Nanobody design against a bacterial BRCT domain-containing protein

A glutamate on an exposed helix is the most distinctive residue of this site. It lies among other acidic side chains, next to a tyrosine, and the helix runs out into a glycine-threonine loop. The target is a BRCT domain-containing protein from Pseudomonadota, possibly just one domain of it, and the binder is a 120-residue nanobody. All structures and outcomes here come from computation, and none is measured.

Target sequence: MTKSYLLVFSDKTGTKDEVKLALNKMTKVKTWRTDMPNCFYVISDNSAQELYEEFTSIRGTSGRFLFAETASNRQGLLPSDTWYLLKNKKLKSKET

Starting nanobody: QVQLQESGGGLVQAGGSLRLSCAASGSISGITFRGWYRQAPGKQRELLASITSLSIINYADSVKDRFTISRDNAKNTVYLQINSLKPEDTAVYYCNSAKTGGSGDPTTYWGQGTQVTVSS

A model of the two together, with the target as the first chain:
Amino acid sequence: MTKSYLLVFSDKTGTKDEVKLALNKMTKVKTWRTDMPNCFYVISDNSAQELYEEFTSIRGTSGRFLFAETASNRQGLLPSDTWYLLKNKKLKSKET
Amino acid sequence: QVQLQESGGGLVQAGGSLRLSCAASGSISGITFRGWYRQAPGKQRELLASITSLSIINYADSVKDRFTISRDNAKNTVYLQINSLKPEDTAVYYCNSAKTGGSGDPTTYWGQGTQVTVSS
């Protein structure tokens, strides 16, 4: 079952670019977006525990972070592409 | 409380090998992460290799062809085999573990470090 997650993290966990690289290495991450300094939206078929273990293996233990699954009871002020990702659990297709 | 004890460091010629060990004792249930870092003088501490409770293994790109992490669950020990050593590998090597915090905060543990010195 494909799920959407928030990943929030402390500065000690890494820079935004370092976290992007980590997510791109993760076999358990299908895709992601980011719209804020210390937050990613992460799509995965895996549990929060499995995401935690793979992410920790890459970033280590010097900072704090949380993977929290989102459900339909969520609301905010976000770009339309981020809402598309959260609702559909995939990136919006681009025509070329 | 978890206690971590590193061993196996020392002086070695370039091209040589060492096996580092990290024995864990105390209240070790709930450990989800075991890893090895190193820190050379004037440099930041660097994560080299890790193994998790789900058997996920990761290596830093700088070492992944030369270093191998393994564990012996019966001895609560992780190992780092470090081969084809170069003078640039000279550093203090640290063992690290983390538990899932249960109530939110992770608890992390560090060993005292073991010196690896590679002579040319």
């Amino acid at each position: 079952m494909t799920k959407s997650y928030l990943l929030v993290f402390s500065d000690k966990t890494g820079t935004k670019d370092e976290v992007k690289l980590a997510l791109n290495k993760m076999t358990k991450v299908k895709t992601w977006r980011t719209d804020m300094p210390n937050c990613f939206y992460v799509i995965s078929d895996n549990s929060a525990q499995e995401l935690y273990e793979e992410f920790t293996s890459i970033r280590g233990t010097s900072g704090r972070f949380l993977f929290a699954e989102t459900a339909s009871n969520r609301q905010g002020l976000l770009p339309s592409d981020t809402w598309y990702l959260l609702k559909n659990k995939k990136l919006k297709s681009k025509e070329t | 409380q978890v206690q971590l004890q590193e061993s196996g460091g020392g002086l070695v010629q370039a091209g040589g090998s060492l096996r580092l060990s990290c024995a864990a004792s105390g209240s070790i249930s709930g450990i989800t992460f075991r890893g090895w870092y190193r820190q050379a003088p004037g440099k930041q501490r660097e994560l080299l290799a890790s193994i998790t409770s789900l058997s996920i293994i990761n290596y830093a790109d700088s070492v992944k062809d030369r270093f191998t992490i393994s564990r012996d669950n019966a001895k609560n020990t992780v190992y780092l085999q470090i081969n084809s050593l170069k003078p640039e590998d000279t550093a203090v090597y640290y063992c690290n573990s983390a538990k899932t915090g249960g109530s939110g905060d992770p608890t992390t543990y560090w060993g005292q470090g073991t010196q690896v010195t590679v002579s040319s």

Numbering is sequential along each chain and follows no antibody scheme. In the starting model, the binder's CDR2 gathers around that glutamate, target E53, and extends to target S57 and I58. CDR1 covers target Y52 and the end of the helix, while binder Y37, N96 and A98 meet target T61 in the loop. Every swap is in the binder, and each mutant is built from and compared with the incumbent, the best design so far.

1. L54->K changes a CDR2 leucine that rests against target E50 and E53 and hydrogen bonds to E53 through its backbone. The short version: likely worse binding. The mutant cannot be placed reliably on the target. A lysine looks attractive beside glutamates, but the leucine's fit against their aliphatic stems probably matters more than an opposite charge.

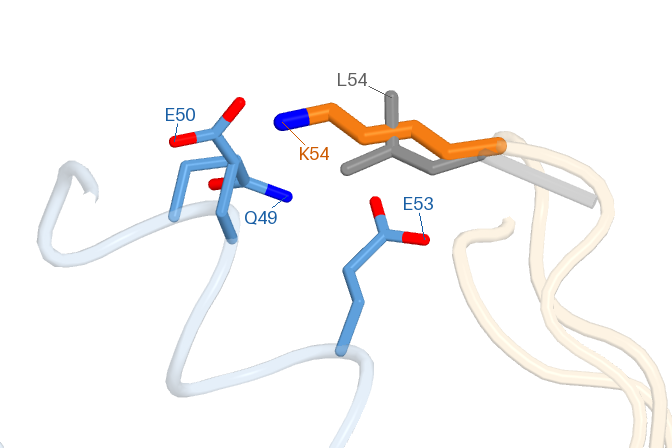
L54->K laid onto the earlier design's pose near target Q49, E50 and E53, with the old side chain gray, the new one orange and target residues blue. Here and below, any dashes link polar atoms that lie close in one sampled model; the text goes by what most predictions agree on, which may be fewer bonds.

2. F33->W enlarges the CDR1 ring that lies across target T56, S57, G60 and T61, where helix becomes loop. According to the prediction, the swap makes the binder worse at holding the target. No dependable binding mode emerges. The small residues there plausibly form a shelf that fits a phenyl ring better than an indole.

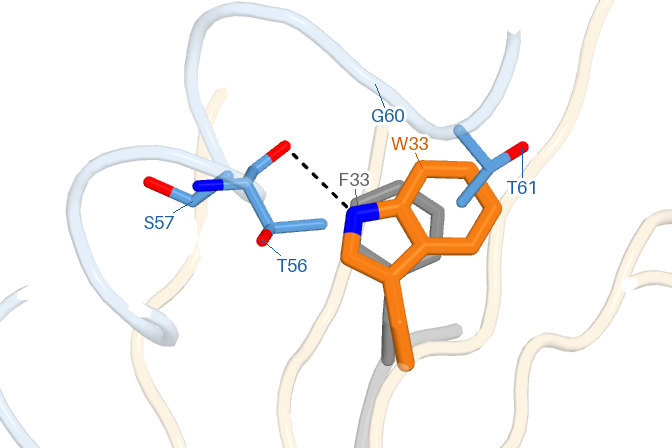
F33->W beside target T56, S57, G60 and T61.

3. I56->L/T100->I alters a CDR2 isoleucine lying against target E53 and E54, and a CDR3 threonine that grazes target Q49 and Y52. Owing to these swaps, the complex is predicted to weaken. Its geometry is uncertain, and either the shifted branch at 56 or the lost hydroxyl at 100 could be responsible.

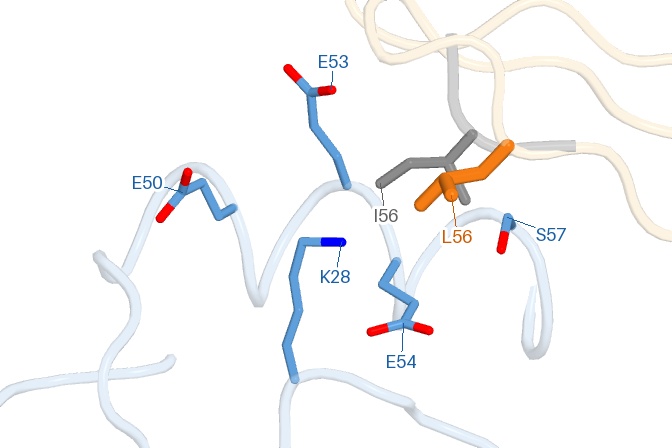
I56->L with target K28, E50, E53, E54 and S57.

4. A98->I/T100->N changes the CDR3 alanine touching target T61, along with that same threonine near target Q49 and Y52. Once the pair is introduced, the modelled interaction strengthens, and this mutant becomes the incumbent. Binder I98 keeps the contact with T61, and N100 hydrogen bonds to Y52. Elsewhere, the backbone of binder Y59 gains a hydrogen bond to target K25, while binder Y37 loses its bond to the T61 backbone. More nonpolar surface against the threonine and an amide for the tyrosine are both plausible gains, though their shares cannot be separated.

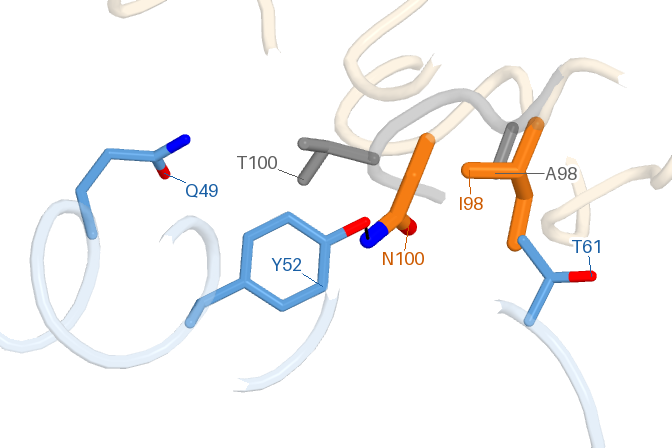
A98->I/T100->N with target Q49, Y52 and T61.

5. F33->M puts a flexible chain in place of the ring covering target T56, S57, G60 and T61. This leaves a much weaker binder in the prediction, with no settled position on the target. Taken with the tryptophan result, it suggests that hydrophobicity is not enough and that the shelf favors phenylalanine's size and flatness.

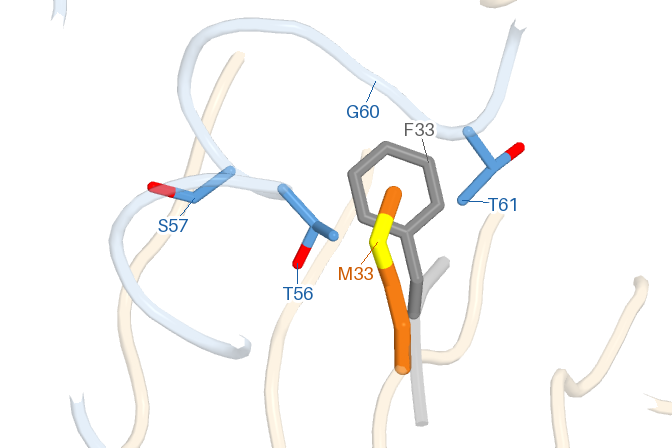
F33->M beside target T56, S57, G60 and T61.

6. T32->K/Y59->L replaces the CDR1 threonine that touches and hydrogen bonds to target Y52, and the CDR2 tyrosine whose backbone bonds to target K25. In this mutant, predicted recognition of the target is far poorer. The docking is too uncertain to yield contacts. Leucine can in principle keep a backbone bond, so suspicion falls on the long lysine, but the tyrosine ring may also support CDR2.

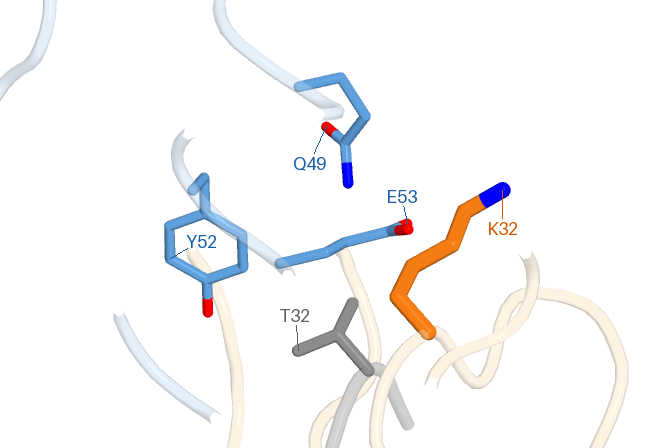
T32->K with target Q49, Y52 and E53.

7. T107->V exchanges a hydroxyl for a methyl at a CDR3 position with no persistent target contact. The short version: likely better binding, and the swap joins the incumbent. The valine also stays clear of the target, so contacts do not explain the gain. An effect on the loop's conformation is one possibility.

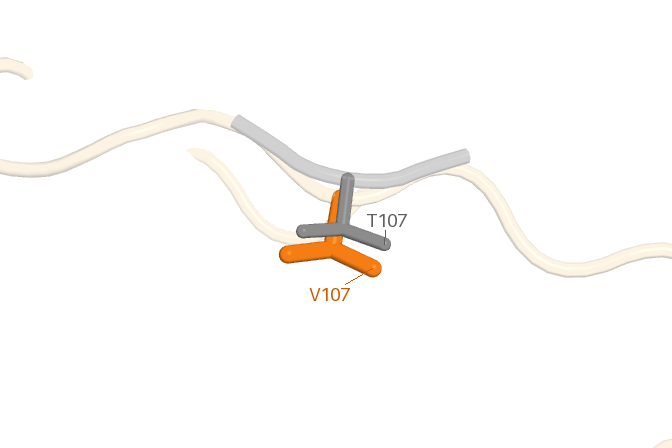
T107->V, with no target residue close enough to be drawn.

8. T52->I/S53->T changes neighboring CDR2 residues that both hydrogen bond to target E53, with binder T52 also touching target S57. According to the prediction, the pair makes the binder far worse at holding the target. No trustworthy arrangement is found. Isoleucine removes a hydroxyl from beside the carboxylate, and threonine adds a methyl that may crowd it, so either could disturb the network.

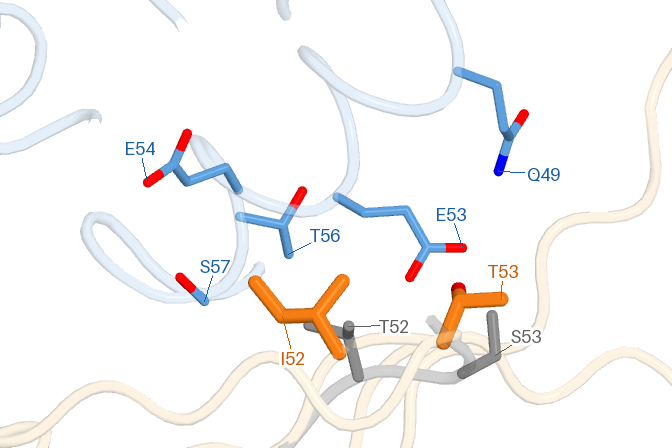
T52->I/S53->T laid onto the earlier design's pose, with target Q49, E53, E54, T56 and S57.

9. N58->D/N100->K replaces two asparagines. In the incumbent, binder N58 hydrogen bonds to target K25 and the S57 backbone and lies against S57 and I58, while binder N100 touches and bonds to target Y52. Owing to these swaps, the modelled complex weakens sharply and its orientation is unresolved. Aspartate might pair with K25, but it cannot donate to a backbone carbonyl, and lysine may overreach Y52. Neither explanation is tested separately.

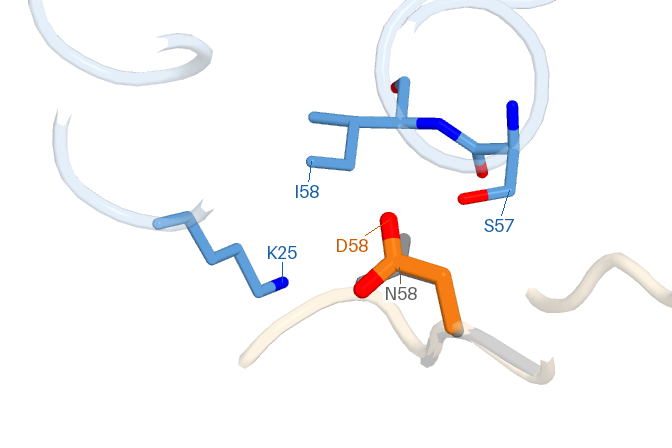
N58->D laid onto the earlier design's pose, with target K25, S57 and I58.

10. S53->N changes only the serine that bonds to target E53 through both its backbone and its hydroxyl. Once it is introduced, the predicted interaction weakens greatly. The mutant still docks and keeps the backbone bond, but the side-chain bond is gone. A short hydroxyl seems to meet the carboxylate at a distance and angle that the longer amide cannot match.

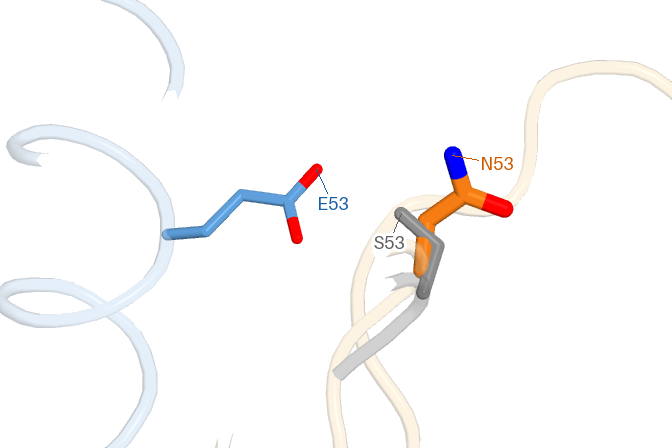
S53->N beside target E53.

11. L54->I substitutes an isomer for the leucine against target E50 and E53. This leaves a weaker binder in the prediction. The isoleucine touches the same residues and keeps the backbone bond to E53, so the contacts do not account for the loss. Branching nearer the backbone may suit this turn less well, which would agree with the lysine result in favoring leucine's particular shape.

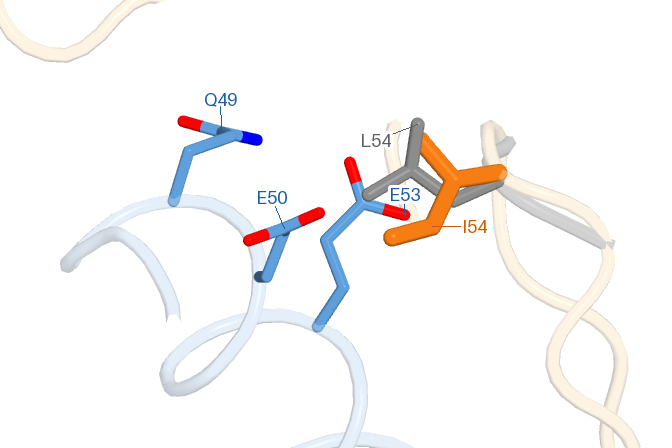
L54->I with target Q49, E50 and E53.

12. F33->N/S53->K replaces the ring over target T56, S57, G60 and T61 together with the serine bonded to target E53. In this mutant, computed recognition is far poorer, and no credible placement results. Each position has already proved sensitive alone. The asparagine probably leaves the shelf uncovered, and the lysine may be too long to use its charge on E53.

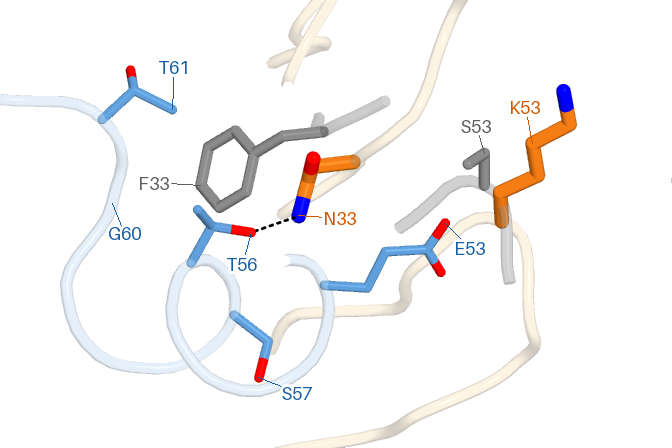
F33->N/S53->K with target E53, T56, S57, G60 and T61.

13. I98->F/N100->H brings rings to the CDR3 positions that meet target T61 and Y52, respectively. The short version: likely much worse binding. The model does not settle on a complex. One or both rings may be too bulky or rigid for the space between CDR3 and the target.

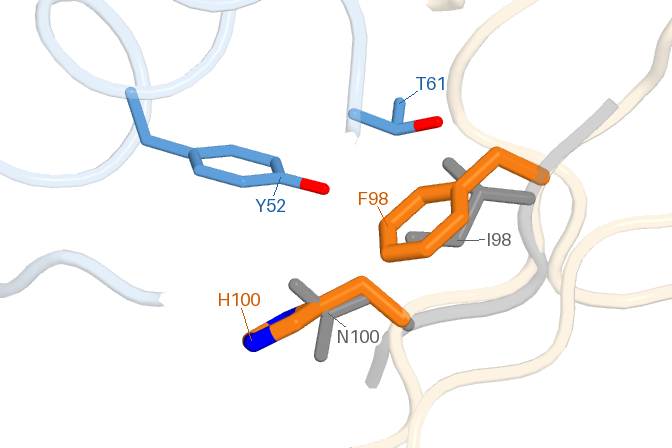
I98->F/N100->H with target Y52 and T61.

14. T32->I/N100->S changes both binder residues that touch and hydrogen bond to target Y52. According to the prediction, the pair makes the binder far worse at holding the target. The binding mode is left undefined. Isoleucine has no side-chain hydrogen bonding group and serine may fall short, so the tyrosine could be losing both partners.

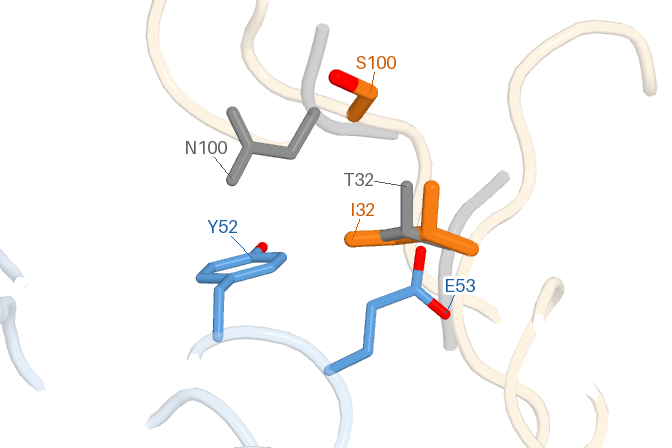
T32->I/N100->S with target Y52 and E53.

15. L54->M/I56->V alters the nonpolar CDR2 residues covering target E50, E53 and E54. Owing to these swaps, the complex is expected to weaken markedly, and the nanobody's placement is unreliable. Both changes are conservative, but methionine is unbranched and valine is a carbon shorter. As with the earlier swaps here, this acidic surface seems to be selective about shape.

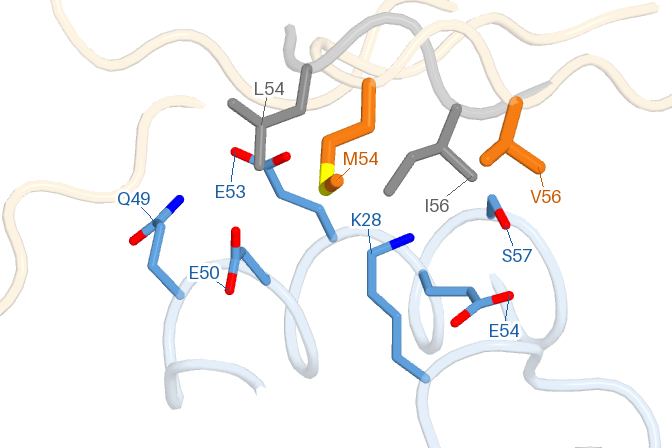
L54->M/I56->V with target K28, Q49, E50, E53, E54 and S57.

16. S29->F/I98->A enlarges a CDR1 serine with no lasting target contact and returns the isoleucine against target T61 to alanine. Once these are introduced, the modelled interaction weakens greatly. Binder F29 stays off the target and A98 still touches T61. Binder Y37 regains its bond to the T61 backbone, but Y59 loses target K25, and N100 loses both its bond and its packing with target Y52. This largely reverses the contact changes of mutant 4 and suggests that I98 helps set how the nanobody sits, although F29 may contribute to the loss.

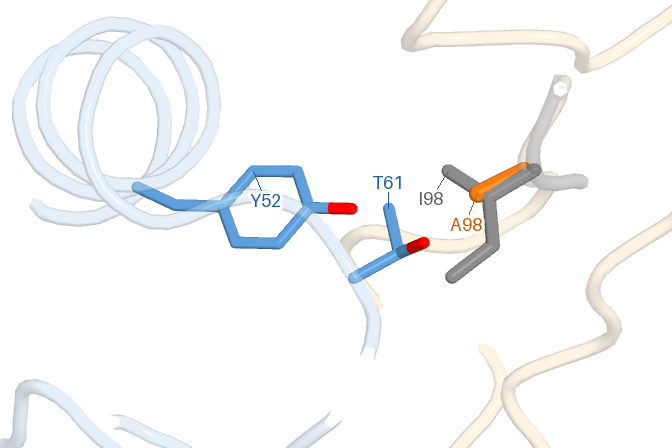
I98->A with target Y52 and T61.

17. G101->S/T108->V changes a CDR3 glycine with no regular target contact and a threonine that only brushes target T61. The pair leaves a stronger binder in the prediction and is carried into the incumbent. Binder V108 now sits against T61, while S101 remains away from the target. The valine probably extends the nonpolar patch beside I98, and the serine may restrain the loop, but neither is tested alone.

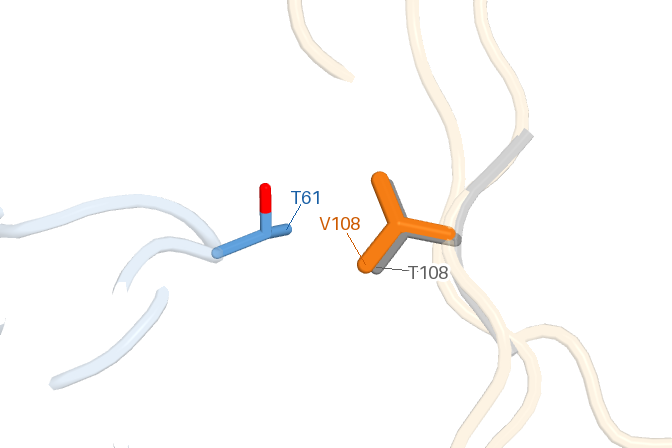
T108->V beside target T61.

18. T32->I/S53->R replaces the hydroxyl residues bonded to target Y52 and E53, respectively. In this mutant, predicted recognition is far poorer, with no convincing fit to the target. Both hydroxyls are lost, and arginine, like lysine before it, may be too large for the serine's place despite its complementary charge.

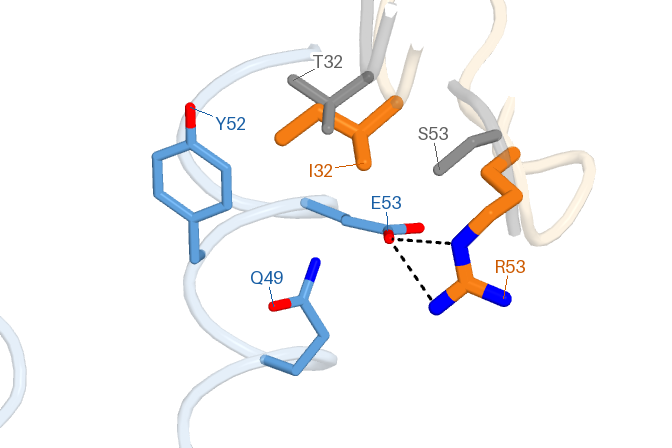
T32->I/S53->R with target Q49, Y52 and E53.

The best design overall is mutant 17, which carries A98->I/T100->N/G101->S/T107->V/T108->V, all in CDR3. Its predicted binding is far better than that of the start, and confidence in the modelled interface is moderate. That model also shows a salt bridge between binder framework D61 and target K25.

Final nanobody: QVQLQESGGGLVQAGGSLRLSCAASGSISGITFRGWYRQAPGKQRELLASITSLSIINYADSVKDRFTISRDNAKNTVYLQINSLKPEDTAVYYCNSIKNSGSGDPVVYWGQGTQVTVSS

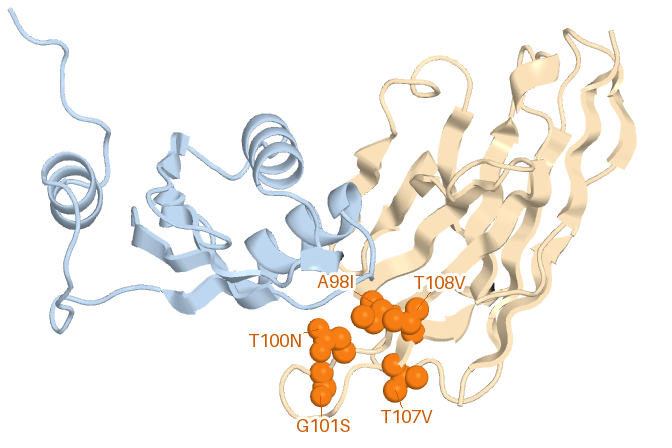
The final complex, with the target pale blue, the binder pale orange and the side chains that differ from the start as orange spheres.

The predictions favor a binder that surrounds target E53 with short hydroxyl side chains and backbone hydrogen bonds, as binder T52, S53 and L54 do, and covers the neighboring glutamates with leucine at 54 and isoleucine at 56. They favor phenylalanine at binder 33 over the end of the helix. Target Y52 appears to want compact polar partners, binder T32 and N100, while target S57 and K25 are served by binder S50, N58, D61 and the Y59 backbone. Around target T61, the preference is for a hydrogen bond from binder N96 and branched aliphatic residues at 98 and 108, with valine also favored away from the interface at 107.

The predictions argue against adding lysine or arginine simply because the helix is acidic, resizing F33, or placing rings at 98 and 100 together. Even conservative swaps in CDR2 are disfavored. The evidence is firmest at binder 33, 53, 54 and 107, where single swaps are tested, and the other preferences rest on paired swaps or modelled contacts.